# Designing a nanobody against a SpoVG family protein

Target, a bacterial SpoVG family protein: MKDAIISEIQIVPIKPKDGLVGFVSFVLNGWFYLGSIGIYTRLDGNYRLTYPTKDSRNIFYPINREISDAIEKQVIIKFEEVTKPYDRHYKVDSR

Starting nanobody (numbered sequentially along the chain): EVQLVESGGGLVQAGGSLRLSCVASGINISGRFLAWYRQPPGNERDWVATIDLAGTNYADSVKGRFTVSRDNAKNTLYLQMNSLEPEDTATYYCWDARYKIWGQGTLVTVSS

Modelled complex:
């Protein structure tokens, strides 16, 4: 199985609150748009994804550990790309 | 090419309401991951709300008072702000997560 095939990864960074640092959406294998996925800080300083819940039950989530890890890796790469210049300032580029 | 233009800001008394608009051009907002941020005077830009196909999310400080929505026919994102308080005073920006672009902002001033 090739790496998890997510595309159109989109990130909304937020000021950290109780570990939450942003939200992500993406397209899985060209099949499904998945959104409202939280990005949280782990205790070890790495990030994790938290999938949407209602009444304490996940609405959707990956059931395969290898796929879950691959999605997380791709999202974190994109998250770090998006937040490096903006995370500290949240300012309009004044070119 | 791709532009976001906010409008609808102004001066309003505490307890009042405003509806902000963000008109997009060069992109179709249908199904997009979009956000509102605000920058209070002398402070950093802070997240307010998100909207995507899966739903909406709100900062705790605005939950129950602000509602984000979109009108695909008008290619416009809205922020309905009710029960406004002086701490809501800020320049409000819309933001597109795919192109990572900002609008010019629209100023909201809430007087006590």
């Amino acid at each position: 199985m090739k790496d998890a095939i997510i595309s159109e990864i989109q990130i909304v960074p937020i000021k950290p609150k109780d570990g939450l640092v942003g939200f992500v959406s993406f397209v899985l294998n060209g099949w499904f748009y998945l959104g409202s996925i939280g990005i949280y800080t782990r205790l070890d300083g790495n990030y994790r994804l938290t999938y949407p819940t209602k009444d304490s039950r996940n609405i959707f989530y990956p059931i395969n550990r290898e796929i879950s890890d691959a999605i997380e890796k791709q999202v974190i790469i994109k998250f770090e790309e998006v937040t490096k210049p903006y995370d500290r300032h949240y300012k309009v580029d004044s070119r | 090419e791709v532009q976001l233009v906010e409008s609808g800001g102004g001066l309003v008394q505490a307890g009042g309401s405003l509806r902000l608009s963000c008109v997009a051009s060069g992109i179709n907002i249908s199904g997009r991951f979009l956000a509102w941020y605000r920058q209070p005077p002398g402070n950093e830009r802070d997240w307010v709300a998100t909207i995507d196909l899966a739903g909406t999310n709100y900062a705790d400080s605005v939950k129950g008072r602000f509602t984000v929505s979109r009108d695909n026919a008008k290619n416009t994102l809205y922020l309905q702000m009710n029960s406004l308080e002086p701490e809501d005073t800020a320049t409000y920006y819309c933001w597109d997560a795919r192109y990572k672009i900002w609008g010019q902002g629209t100023l909201v001033t809430v007087s006590s």

All structures and binding outcomes here were computed, not measured.

1. In silico, the A97M variant's affinity fell far below that of the parent sequence, here the starting nanobody. The small CDR3 alanine had grazed target Q10, I11 and V12, and with methionine the complex could not be modelled reliably. There may have been too little room for a longer side chain.

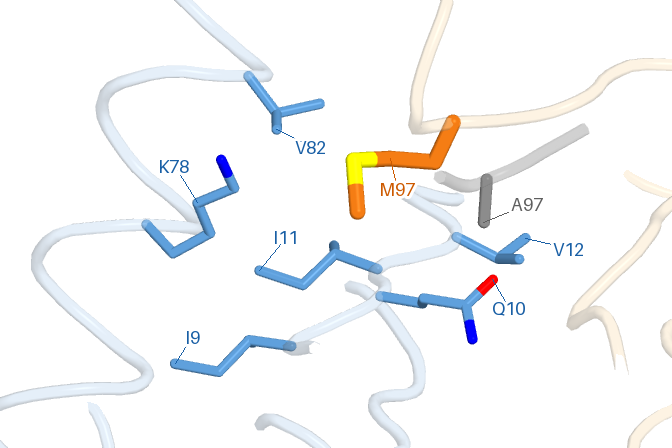
A97M near target Q10, I11 and V12, with the old side chain gray, the new one orange and target residues blue. Throughout, dashed lines are the polar contacts of just the one model drawn; some don't hold up in repeat predictions, and the text doesn't count them.

2. I29Y was a predicted improvement for binding and joined the parent sequence. In CDR1, isoleucine had made no lasting contact, while tyrosine just reached target E8. Binder G31 and F33 gained backbone hydrogen bonds to target Q10, although binder N57 lost its bond to target S36. The benefit probably came from a better-seated loop.

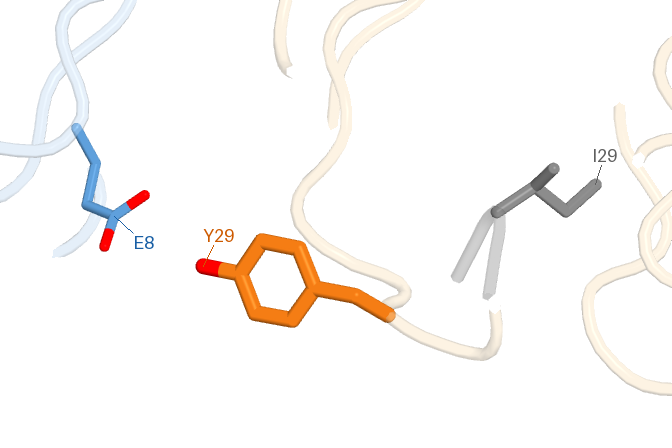
I29Y and target E8, with the old binder laid onto the new pose.

3. The design carrying R32H and D52L was predicted to underperform the parent sequence badly. CDR1's R32 had only brushed target Q10, but CDR2's D52 had lain against target Y33 and G35 and hydrogen-bonded to S36. No dependable pose emerged. Leucine cannot form those bonds, though this design could not separate the two changes.

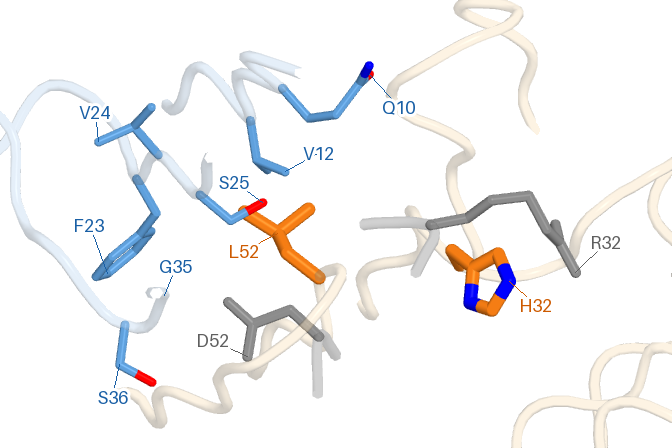
D52L and R32H with target Q10, S25, G35 and S36.

4. The N28T and R98H variant was predicted to bind more tightly than the parent sequence, and both changes were kept. Binder position 28 had no stable contact before or after. In CDR3, histidine preserved the packing and backbone hydrogen bond with target Q10 but gave up arginine's salt bridge to E8. The contacts did not explain the gain.

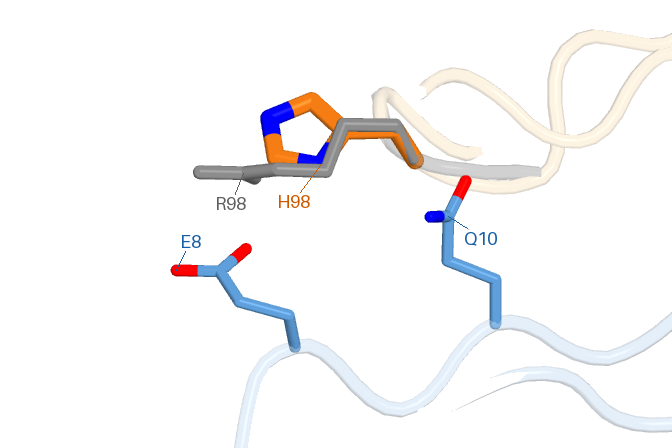
R98H beside target E8 and Q10.

5. With G31Y and F33V, predicted binding was essentially unchanged, and the parent sequence stayed. Both CDR1 positions kept their backbone bonds to target Q10, but the smaller valine lost phenylalanine's contacts with target V12, F23 and V24. New contacts elsewhere, including a backbone bond from binder L53 to target Y33, may have compensated.

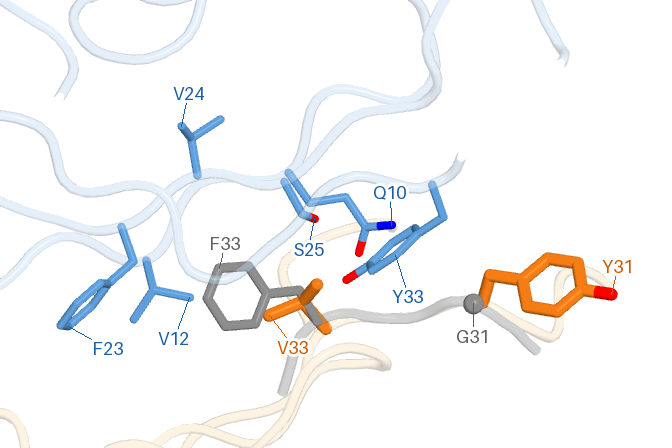
F33V and G31Y with target Q10, V12, F23, V24 and Y33.

6. According to the prediction, F33I bound far worse than the parent sequence. Isoleucine traded target F23 for S25, while binder A35 and Y37 lost their packing against target V12 and binder W95 lost its bond to the target I11 backbone. The branched side chain may have unsettled its neighbours, although valine, also branched, had been tolerated alongside G31Y.

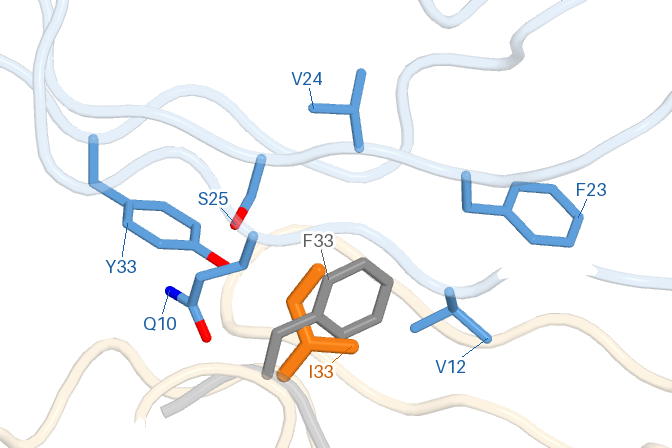
F33I among target Q10, V12, F23, V24 and S25.

7. In silico, the L53R and H98R variant's affinity was on par with the parent sequence, and neither change was kept. CDR2's leucine had rested against target Y33, which arginine only skimmed. The restored R98 held target Q10 as histidine had, without recovering its salt bridge to E8. Binder D52 swapped its bond to the target S36 backbone for one to Y33, perhaps an even trade.

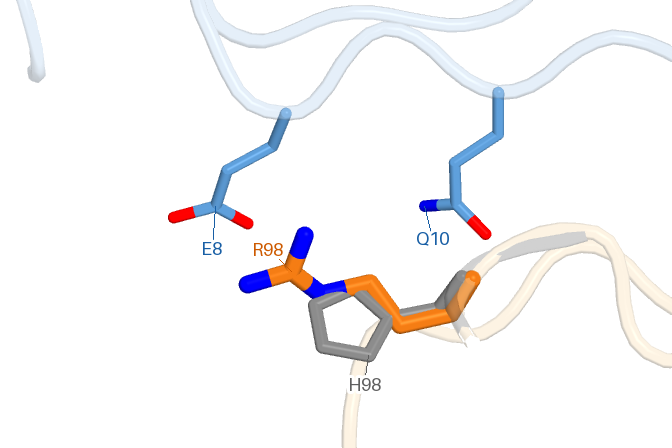
H98R beside target E8 and Q10.

8. Together, R32H and F33Y were a large setback for predicted binding. Binder position 32 remained at the fringe of target Q10. The tyrosine kept all of phenylalanine's contacts and added target S25, but binder Y37 came away from target V12. The extra hydroxyl may have fitted this largely nonpolar patch poorly, though neither change was isolated.

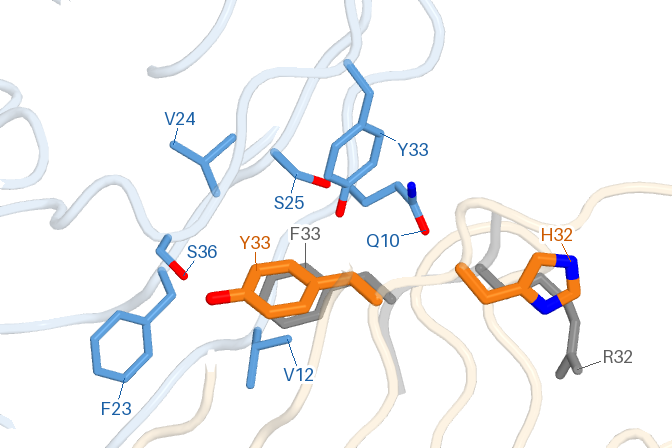
F33Y and R32H with target Q10, V12, F23, V24 and S25.

9. Carrying D52I and A97Q, the nanobody was predicted to fall far short of the parent sequence. D52 had bonded to the target S36 backbone and A97 had nestled against target Q10 and I11; the variant could not be placed with confidence. As in designs 3 and 1, position 52 had turned hydrophobic and position 97 had grown, and either could have been responsible.

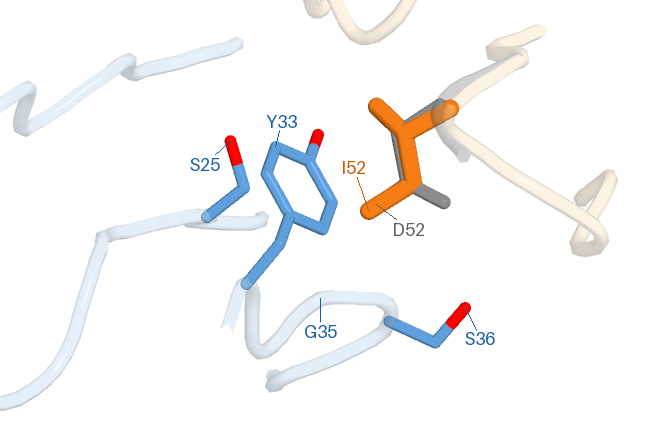
D52I near target S25, Y33, G35 and S36, with the variant laid onto the earlier design's pose.

10. The F33Y and L53Y variant was predicted to bind much less tightly than the parent sequence. The tyrosine at binder position 53 lay against target Y33 as leucine had, and the one at position 33 again added target S25. The contacts offered no clear cause, but F33Y had now appeared in two steep declines.

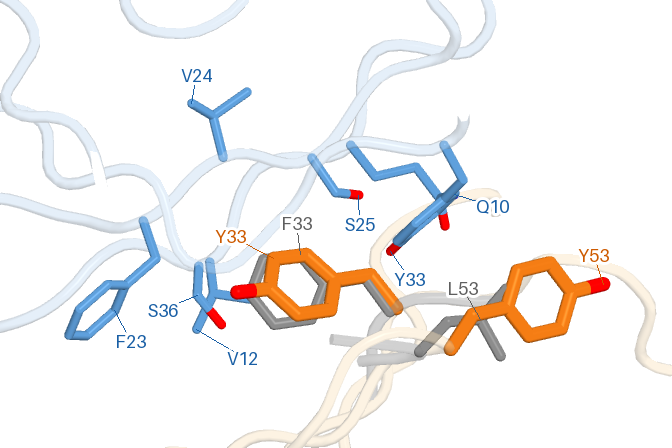
F33Y and L53Y with target V12, F23, S25 and Y33.

11. With G31R, predicted binding improved, and this design became the parent sequence. Glycine had offered only a backbone bond to target Q10. Arginine kept it, formed a salt bridge with target E8 and lay against target Y33, while binder Y29 gained a hydrogen bond and packing with E8. A long, positive side chain seemed well suited to an acid and an aromatic ring side by side.

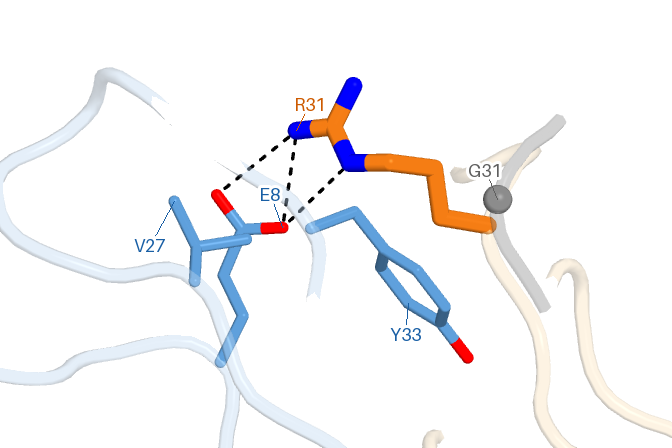
G31R with target E8, V27 and Y33.

12. According to the prediction, the Y29I and L53I variant bound far worse than the parent sequence. I53 still met target Y33, but I29 lost tyrosine's hydrogen bonds to target E8 and Q10. Binder R31 lost its salt bridge, and both R31 and F33 lost their backbone bonds to Q10. This roughly reversed design 2, suggesting that Y29 held CDR1 in place.

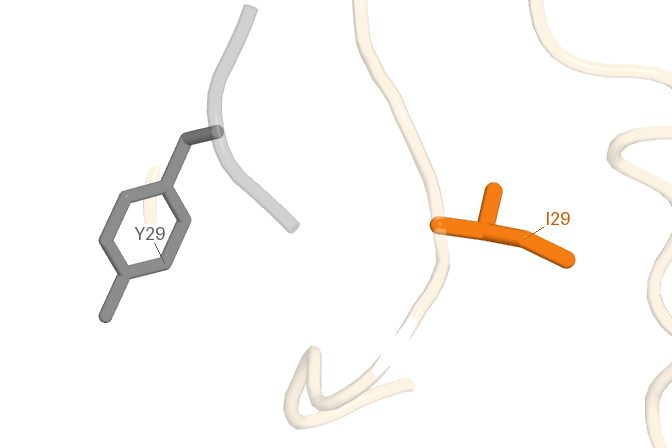
Y29I, with the old binder laid onto the new pose and no target residue close enough to draw.

13. In silico, the R32Y and F33Y variant's affinity dropped far below that of the parent sequence. Binder position 32 still only grazed target Q10, and position 33 again added target S25, but binder Y29 lost its hold on target E8. F33Y was the common thread in three large losses, although it was never tested alone.

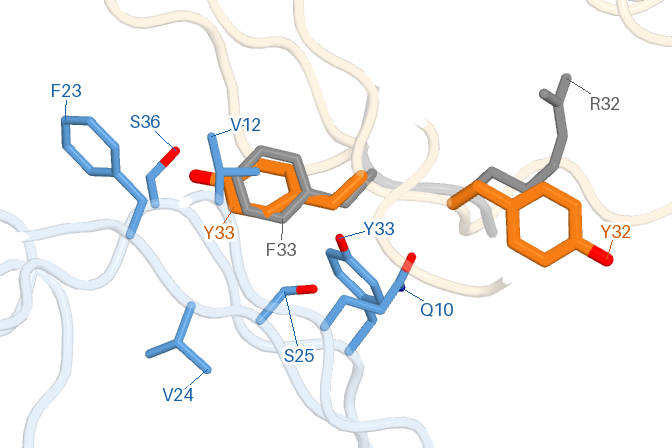
F33Y and R32Y with target Q10, V12, F23, V24 and S25.

14. On its own, D52L was a severe setback for predicted binding. Aspartate had sat against target G35 and bonded to the S36 backbone, and leucine left no trustworthy pose. The site probably needed a polar partner for that backbone, so this change may have been enough to explain design 3.

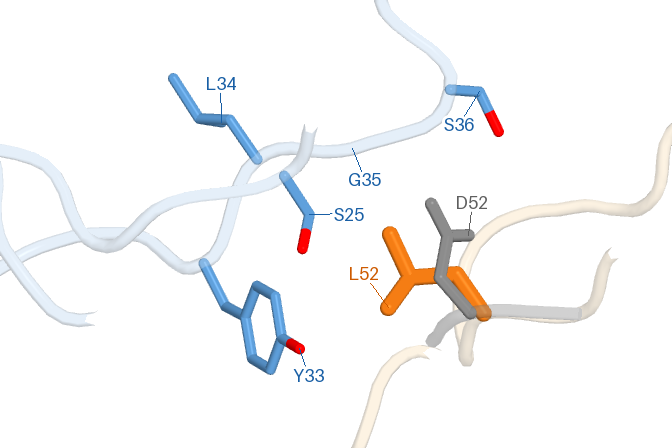
D52L near target S25, Y33, G35 and S36.

15. The design carrying Y29V and R31G was predicted to underperform the parent sequence by a wide margin. Valine made no lasting contact, and glycine only brushed target Y33. Both positions lost their bonds to target E8 and Q10, and binder F33 lost its backbone bond to Q10. Neither short side chain could supply the polar group that E8 appeared to favor.

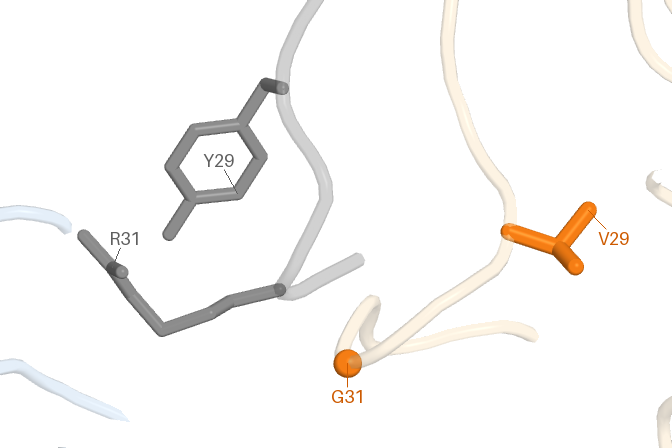
R31G and Y29V, with the old binder laid onto the new pose and no target residue near enough to show.

16. The F33H and T56A variant was predicted to bind about as tightly as the parent sequence and was not carried forward. Histidine retained phenylalanine's contacts and added a hydrogen bond to target S25, so a compact polar ring seemed to fit. Position 56, in CDR2, stayed at the edge of target S36.

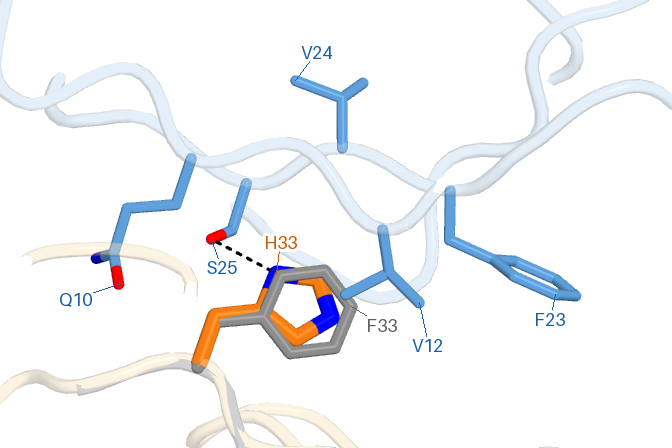
F33H among target Q10, V12, F23, V24 and S25.

17. With R31L, predicted binding deteriorated relative to the parent sequence. Leucine kept none of arginine's contacts with target E8, Q10 or Y33, and binder F33 lost its backbone bond to Q10. Neighbouring binder R32 took over the E8 salt bridge and the contact with target Y33, which may have cushioned the loss.

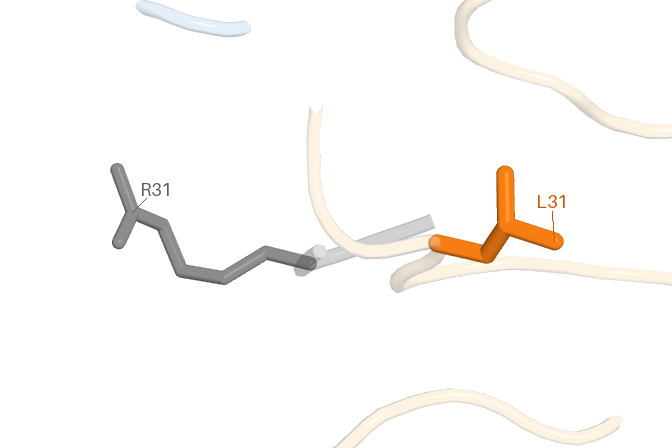
R31L, with the old binder laid onto the new pose and no target residue within drawing range.

18. According to the prediction, R31F bound far worse than the parent sequence. Phenylalanine likewise lost the contacts with target E8, Q10 and Y33, and this time binder R32 did not step in. Bulk alone was an unlikely cause, since tyrosine had been tolerated here in design 5, albeit alongside F33V.

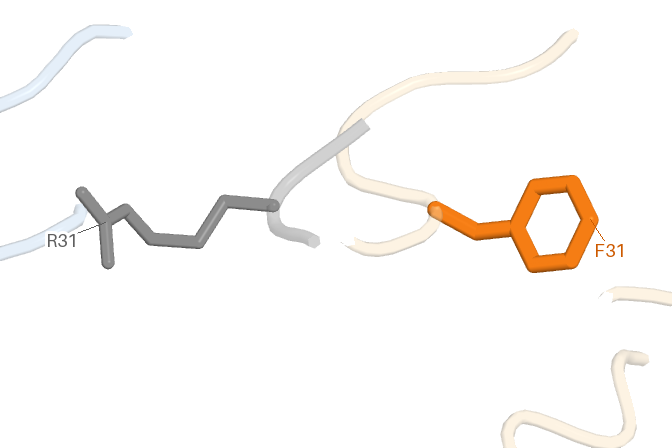
R31F, with the old binder laid onto the new pose and no target residue close enough to include.

19. In silico, the D52N and H98L variant's affinity declined relative to the parent sequence. Leucine preserved the contacts with target Q10, but asparagine left target G35 and S36 to bond with Y33, and binder K100 came near the like-charged target K78. Either change could have been responsible, though the polar asparagine allowed a pose where leucine and isoleucine at position 52 had not.

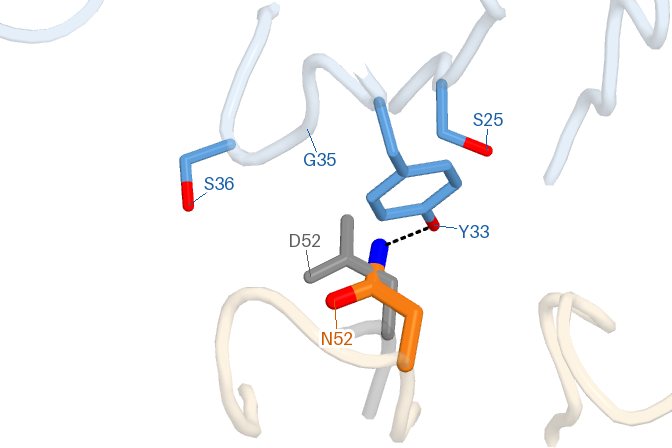
D52N near target S25, Y33, G35 and S36.

Design 11 was the best overall. It carried N28T, I29Y, G31R and R98H, had a confidently modelled interface, and was predicted to bind far better than the starting nanobody.

Final sequence: EVQLVESGGGLVQAGGSLRLSCVASGITYSRRFLAWYRQPPGNERDWVATIDLAGTNYADSVKGRFTVSRDNAKNTLYLQMNSLEPEDTATYYCWDAHYKIWGQGTLVTVSS

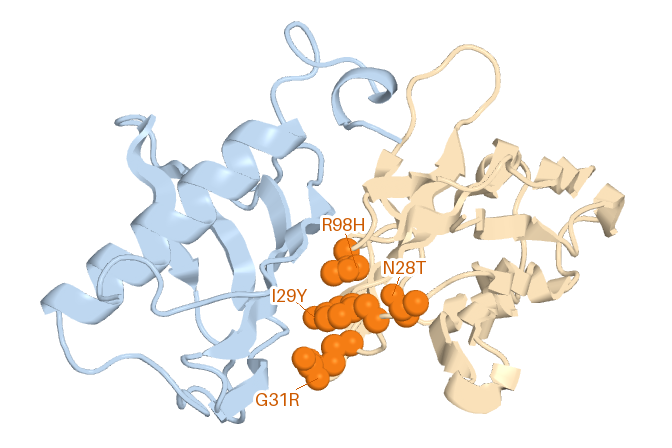
The final complex, with the target pale blue, the binder pale orange and the side chains that differ from the start as orange spheres.

The predictions favor a binder that grips target E8 and Q10 through CDR1. That means tyrosine at binder position 29 for hydrogen bonds and arginine at 31 for the salt bridge, with backbone bonds to Q10 from positions 31, 33 and 98. They also favor phenylalanine, or possibly histidine, at position 33 over target V12, F23 and V24, aspartate at 52 facing the target S36 backbone, and a small alanine at 97. Position 98 appears more forgiving, with no need for a salt bridge.

Around this core, the modelled interface uses binder Y37 and W47 against target V12, I14 and F23, W95 against the target I11 backbone, and E44 and D60 opposite target K15 and K17, though none of these was varied. The predictions disfavor aliphatic residues at binder positions 29 and 52, leucine or phenylalanine at 31, isoleucine and probably tyrosine at 33, and long side chains at 97.